# Interface edits in a minibinder against a Leptospira copper-binding protein

Target, a copper-binding protein from Leptospira (possibly a single domain): MFEFRVENMTCASCAGVITKAIKTVDPNVHVNVEVASQRVFVRSERSERELADLIEECGYPVLNASSVYESAEKGERS

Starting minibinder: SSPFRLFLKLSRKVRRKHNKRFLKIAKKFSPEDYKKILELADIKDEDSAEEISDAQFTILNIALALFIEKVMNSGDEEARKAVAKALEDAAND

Structure prediction before any mutation:
Amino acid sequence: MFEFRVENMTCASCAGVITKAIKTVDPNVHVNVEVASQRVFVRSERSERELADLIEECGYPVLNASSVYESAEKGERS
Amino acid sequence: SSPFRLFLKLSRKVRRKHNKRFLKIAKKFSPEDYKKILELADIKDEDSAEEISDAQFTILNIALALFIEKVMNSGDEEARKAVAKALEDAAND
Repeated sequence: MFEFRVENMTCASCAGVITKAIKTVDPNVHVNVEVASQRVFVRSERSERELADLIEECGYPVLNASSVYESAEKGERS
Repeated sequence: SSPFRLFLKLSRKVRRKHNKRFLKIAKKFSPEDYKKILELADIKDEDSAEEISDAQFTILNIALALFIEKVMNSGDEEARKAVAKALEDAAND
């Protein structure tokens, strides 16, 4: 699972655009968009770099990306 | 660098100008993919590809990136040559 920190994602409709874009590339993807924190979480067979390019194509520059464990997400030290 | 990423790294201005050509390639070599791309992007045909909304343009670019990737990984040499030439021309524009 990948976590992307993005810029310019300030509205609820942003989540829909990103979700549609990524599902177009991988119909079985699991996507969670956290607008308030400007984070996008993606579980996909696509590479981190390809997913970052998709998010930027939607208009949201990617500041950083990382791999995260879903089950370990609650234990994350910020 | 993958064909998917190469296409998406082109400037949006260049892609607006060249996407019609990629749609024509899809129409010629994979009519089924052509129809899917039009449906996803909510556009009528390749002639409309230059005057669509930013939202339609975003989906069109993503659908075309997928199509380009599919062709470049396929055994269809003529389709690969057509896509490769179109990518090269767009990159030099």

All structures and binding outcomes described here are computational predictions, and none has been measured.

## The binder's contact helices and their margins

Step 1 puts histidine in place of Leu40 and tryptophan in place of Leu66. Predicted target engagement is comparable to that of the starting binder, which remains the working design. Both leucines only graze the target. His40 makes a backbone hydrogen bond to target Lys20 and rests against Thr24, while Trp66 lies on target Val25, but these contacts bring no net benefit.

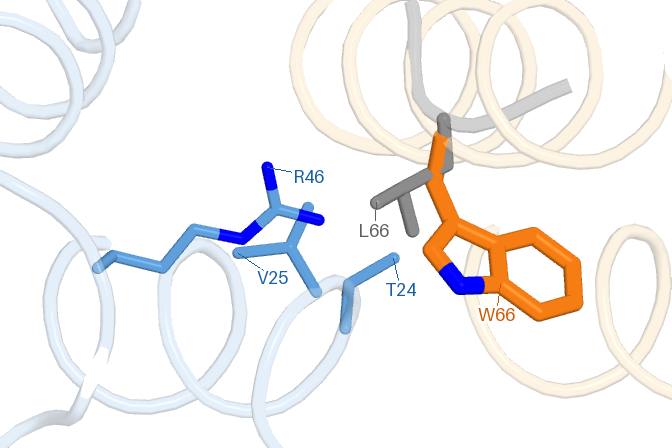
Tryptophan (orange) in place of binder Leu66 (gray), with target Thr24, Val25 and Arg46 in blue. These views use one predicted model apiece and draw its polar contacts as dashes; the description keeps to bonds found in a majority of the models.

Introduced in step 2, glutamate in place of Arg5 and serine in place of Ile59 severely compromise predicted affinity. Binder Arg5 normally forms a salt bridge with target Asp53 and lies along Arg49 and Glu50, while binder Ile59 leans on target Lys20. The variant cannot be placed reliably. Charge repulsion at position 5 and lost nonpolar surface at 59 are both plausible causes.

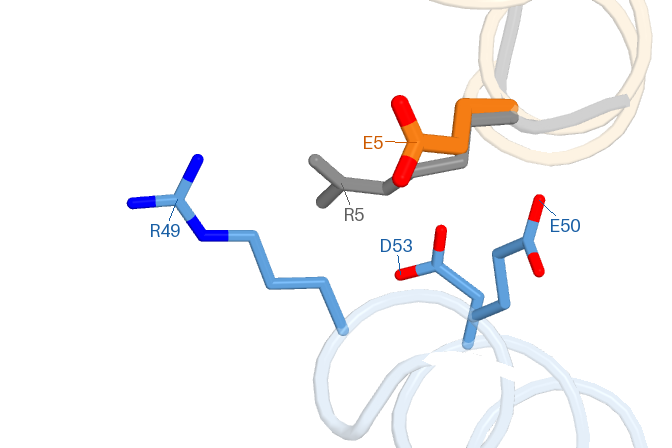
Glutamate in place of binder Arg5, overlaid on the earlier pose, with target Arg49, Glu50 and Asp53.

Tyrosines in place of Arg5 and Thr58, applied in step 3, yield a much looser predicted binder. No dependable binding mode emerges. Tyrosine cannot reproduce the salt bridge to target Asp53, and its ring may fit poorly where the compact binder Thr58 meets target Glu57 and Cys58.

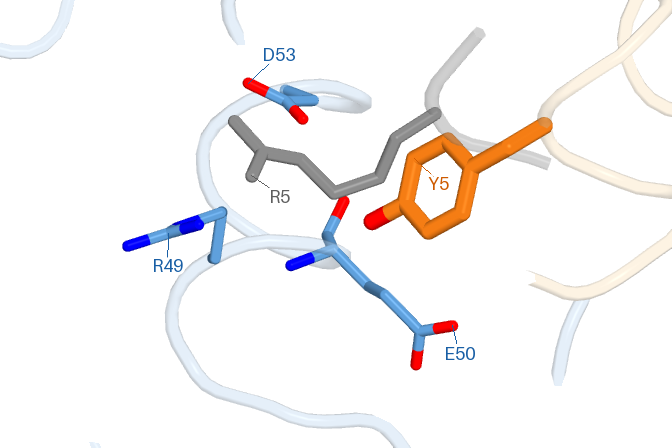
Tyrosine in place of binder Arg5, with target Arg49, Glu50 and Asp53.

The step 4 variant carries tryptophan in place of Arg15 and methionine in place of Leu40; computed affinity decreases. Binder Arg15, in helix 2, forms a salt bridge with target Glu57, whereas Trp15 finds no lasting partner. Binder Ile62 also loses touch with that glutamate. Met40, in helix 3, makes the same contacts as the tolerated His40, which points to position 15 as the likelier cause.

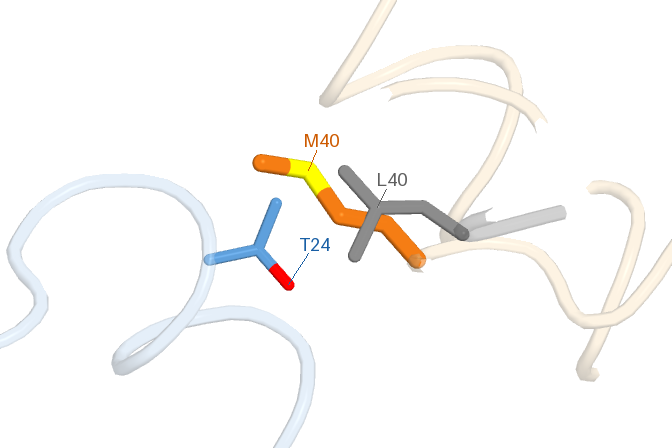
Methionine in place of binder Leu40, with target Thr24.

For step 5, with methionine in place of Arg5 and glutamine in place of Lys9, the predicted verdict is worse binding. Met5 still lies against target Arg49 and Glu50 but has no charge to pair with Asp53. Binder Gln9 only brushes that aspartate, and Lys9 has no stable contact to lose. Packing alone therefore seems insufficient at position 5.

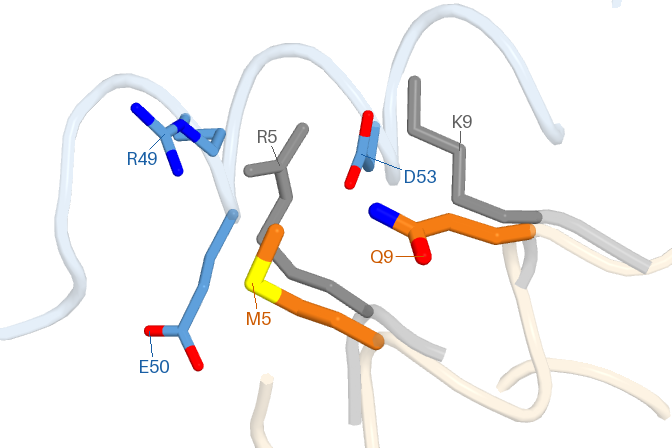
Methionine in place of binder Arg5 and glutamine in place of Lys9, with target Arg49, Glu50 and Asp53.

The effect of step 6, valine in place of Ile59 and phenylalanine in place of Leu66, is reduced engagement in the model. Val59 still meets target Lys20 and Phe66 settles on target Val25, while binder Phe4 loses contact with target Glu50. The helix 5 edits may disturb the seating of helix 1, although the contacts do not single out either edit.

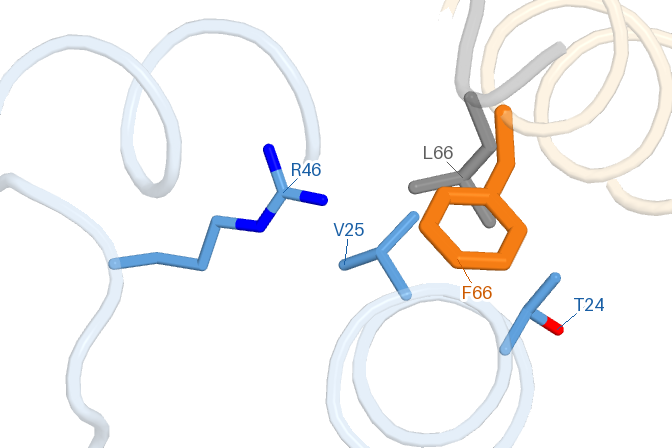
Phenylalanine in place of binder Leu66, with target Thr24, Val25 and Arg46.

Introduced in step 7, aspartate in place of Arg5 and histidine in place of Thr58 compromise predicted affinity. The complex is too uncertain for new contacts to be assigned. As in step 2, an acid replaces the partner of target Asp53 and would probably be repelled, but the histidine may also contribute.

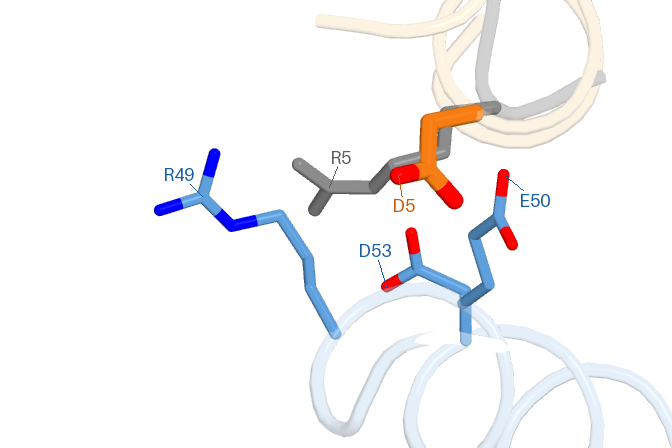
Aspartate in place of binder Arg5, with target Arg49, Glu50 and Asp53.

Leucine in place of Ile59 and valine in place of Leu66, applied in step 8, yield a binder predicted to be about equivalent to the working design. Leu59 covers target Lys20 and Ala21, and Val66 meets target Val25. Binder Leu40 gains packing against target Lys20 and Thr24, while binder Phe4 parts from target Leu54. These changes may offset each other, and neither edit is kept.

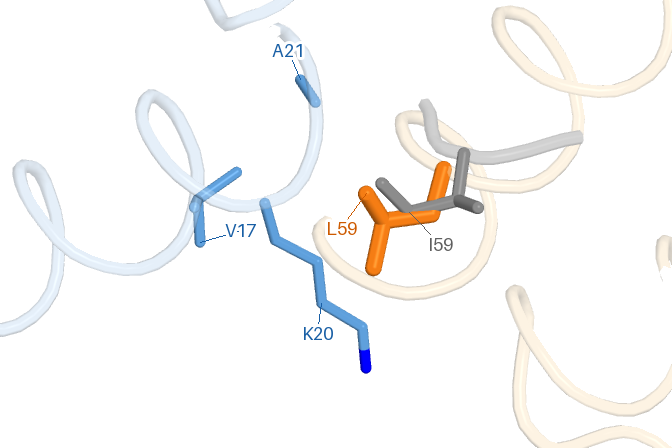
Leucine in place of binder Ile59, with target Val17, Lys20 and Ala21.

The step 9 variant has tyrosines in place of Lys9 and Arg15; modelled affinity decreases. Neither ring engages the target consistently. Since Lys9 does not either, the simplest explanation is again the missing salt bridge between binder Arg15 and target Glu57.

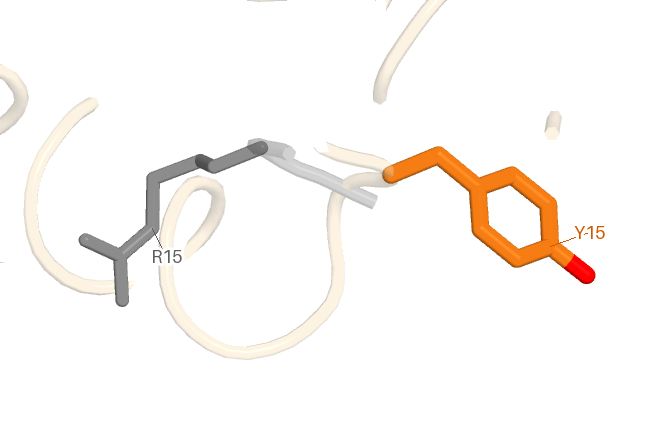
Tyrosine in place of binder Arg15, with the earlier binder overlaid on the new pose and no target residue near enough to draw.

## The central face of helix 5 and its surroundings

For step 10, with valine in place of Ile62 and glutamate in place of Ala91, the predicted verdict is improved binding. Binder Ile62 contacts target Ala21, Thr24, Leu54 and Glu57, and valine, one carbon smaller, keeps the first three. Position 91, in helix 6, has no persistent target contact with either side chain. Valine may fit this largely nonpolar patch more comfortably, though an indirect effect of Glu91 cannot be excluded. Both edits enter the working design.

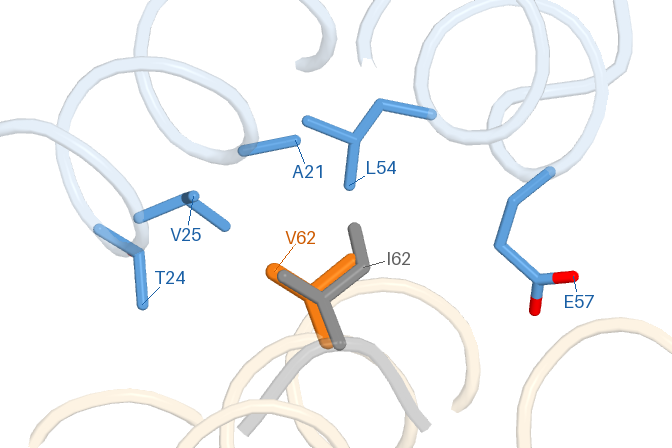
Valine in place of binder Ile62, with target Ala21, Thr24, Val25, Leu54 and Glu57.

The effect of step 11, tyrosine in place of Arg5 and asparagine in place of Ala63, is sharply reduced predicted engagement. The variant has no well-defined placement on the target. The charged partner of target Asp53 is removed once more, and asparagine adds polar bulk where binder Ala63 just reaches target Thr24.

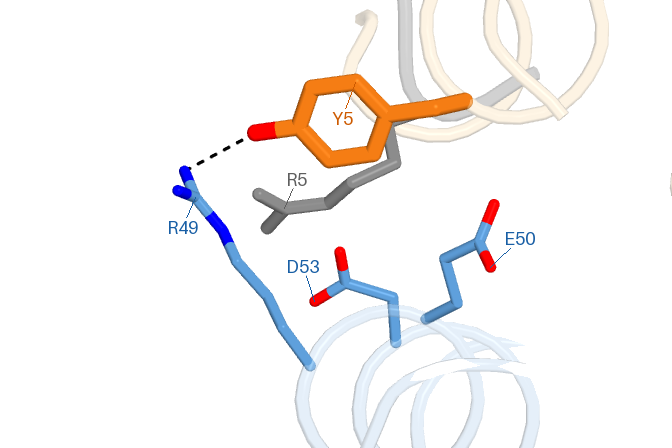
Tyrosine in place of binder Arg5, with target Arg49, Glu50 and Asp53.

Introduced in step 12, serine in place of Ala55 and glutamate in place of Ala63 compromise computed affinity. Locally little changes: position 55 still has no regular contact, and 63 still skims target Thr24. Elsewhere, binder Phe4, Leu40 and Thr58 lose their respective contacts with target Leu54, Lys20 and Cys58, while new ones form with target Glu50, Arg46 and Thr24. This suggests a less favorable seating of the whole binder.

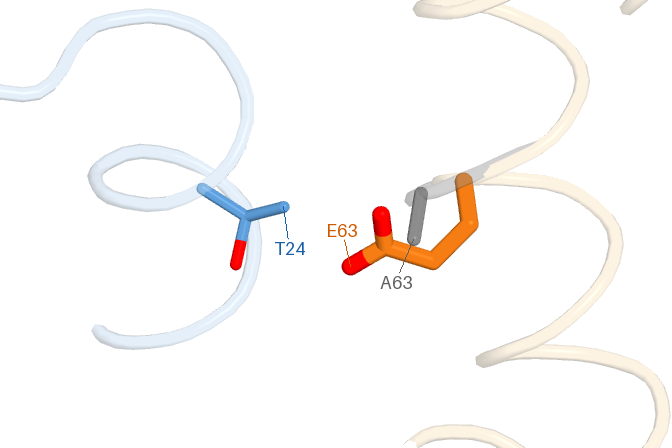
Glutamate in place of binder Ala63, with target Thr24.

Asparagine in place of Thr58 and aspartate in place of Ile59, applied in step 13, yield a far looser predicted binder. No trustworthy complex is obtained. In the working design, Thr58 rests on target Glu57 and Cys58, and Ile59 on target Lys20 and Ala21. More polar side chains are probably costly to bury here, even with a target lysine near the new acid.

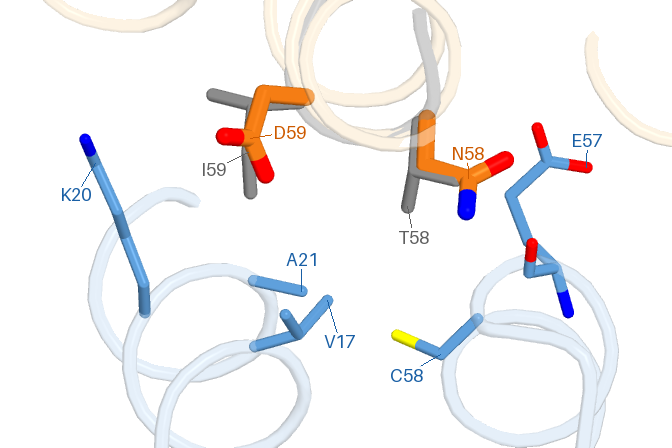
Asparagine in place of binder Thr58 and aspartate in place of Ile59, overlaid on the earlier pose, with target Val17, Lys20, Ala21, Glu57 and Cys58.

## The polar rim and adjoining contacts

The step 14 variant carries asparagines in place of Ser2 and Leu40; predicted affinity increases. Ser2, in the binder's N-terminal loop, hardly reaches target Glu50, whereas the longer Asn2 forms a hydrogen bond with it. Asn40 retains the backbone hydrogen bond that Leu40 by now makes to target Lys20, and adds packing against Thr24. Either new contact could account for the gain, and both edits are carried forward.

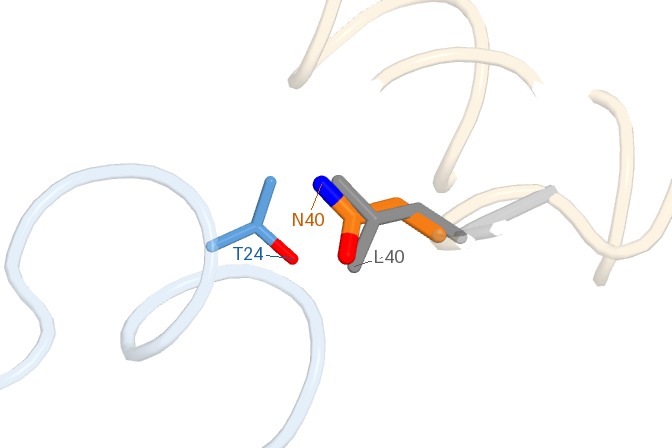
Asparagine in place of binder Leu40, with target Thr24.

For step 15, which puts tyrosines in place of Arg5 and Thr58 in the updated working design, the predicted verdict is much worse binding. This time the contacts can be read. Tyr5 lies against target Glu50 and Asp53, offering the latter a hydrogen bond instead of a salt bridge. Tyr58 touches target Val17 and Cys58 but not Glu57, against which binder Asn61 also stops packing. The rings apparently cannot make up for the altered hold on these acids.

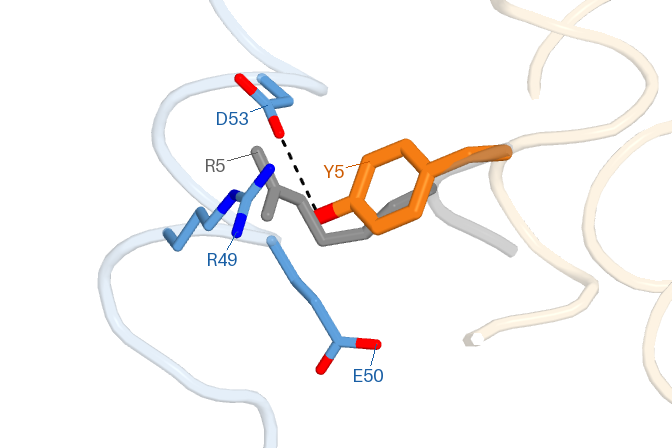
Tyrosine in place of binder Arg5, with target Arg49, Glu50 and Asp53.

The effect of step 16, alanine in place of Leu66 and aspartate in place of Glu69, is improved engagement in the model. Ala66 sits against target Val25, and Asp69 preserves the salt bridge to target Arg46 while remaining near the like-charged Glu50. Binder Lys9 gains a salt bridge to target Asp53, and binder Asn2 and Val62 gain packing against target Glu50 and Val25, respectively. In exchange, packing is lost between binder Phe4 and target Leu54, and from binder Leu8 and Asn61 to target Glu57. The two shorter side chains may let the binder settle into a better position. Both join the working design.

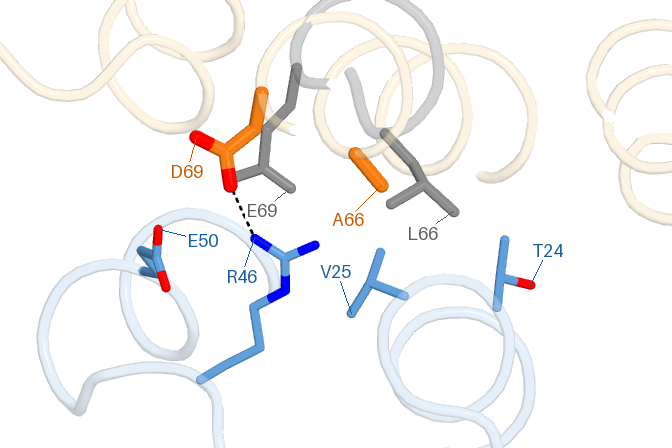
Alanine in place of binder Leu66 and aspartate in place of Glu69, with target Thr24, Val25, Arg46 and Glu50.

Introduced in step 17, proline in place of Arg15 and leucine in place of Ala63 severely compromise predicted affinity. The bound arrangement is unresolved. Proline removes a partner of target Glu57 and may distort binder helix 2, while leucine may crowd target Thr24. Neither edit is retained.

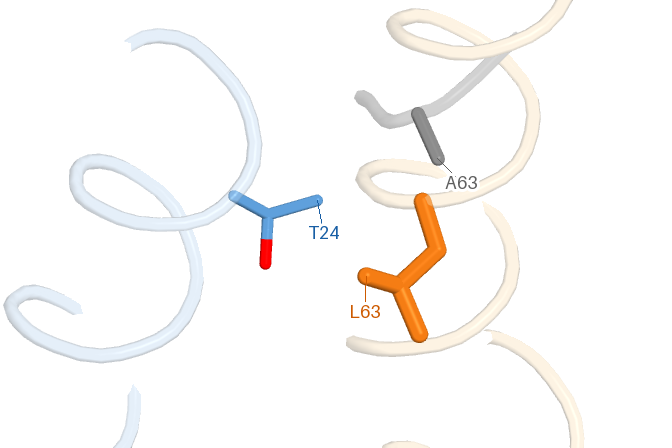
Leucine in place of binder Ala63, with target Thr24.

## The interface as a whole

The best design is that of step 16, which carries Asn2, Asn40, Val62, Ala66, Asp69 and Glu91 and is predicted to bind far better than the starting minibinder.

Final sequence: SNPFRLFLKLSRKVRRKHNKRFLKIAKKFSPEDYKKILENADIKDEDSAEEISDAQFTILNVALAAFIDKVMNSGDEEARKAVAKALEDAEND

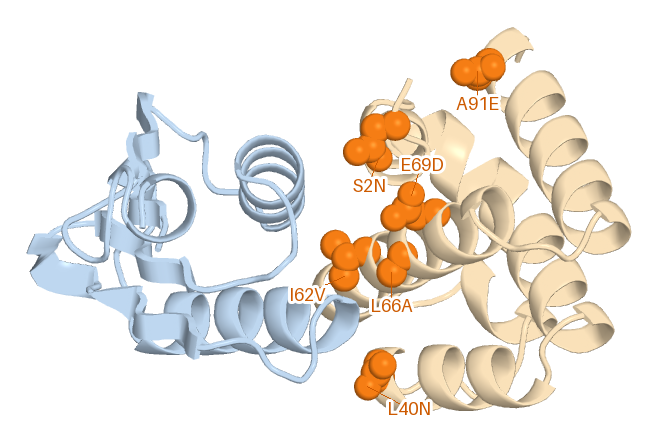
The final complex, with the target in pale blue, the binder in pale orange and the side chains that differ from the start as orange spheres.

The predictions favor positive charge facing the target's acidic helix: binder Arg5 and Lys9 opposite target Asp53, and binder Arg12 and Arg15 opposite target Glu57. Every variant lacking Arg5 or Arg15 fares worse, although each carries a second edit. Binder Phe4 and Leu8 supply packing and Asn61 a hydrogen bond to target Glu57, but these three, like Arg12, are never varied.

Against target Lys20, Ala21, Thr24, Val25 and Leu54, the predictions favor modest aliphatic side chains on helix 5: isoleucine or possibly leucine at 59, valine at 62 and alanine at 66. Small size is not a strict rule at 66, where a tryptophan variant is tolerated. At the rim, they favor asparagines at 2 and 40 and a short acid at 69 facing target Arg46, with each gain belonging to a pair of edits.

The changes to avoid, on these predictions, are neutral or acidic residues at binder position 5, aromatic residues or proline at 15, polar residues at 59, and side chains larger than threonine at 58 or alanine at 63.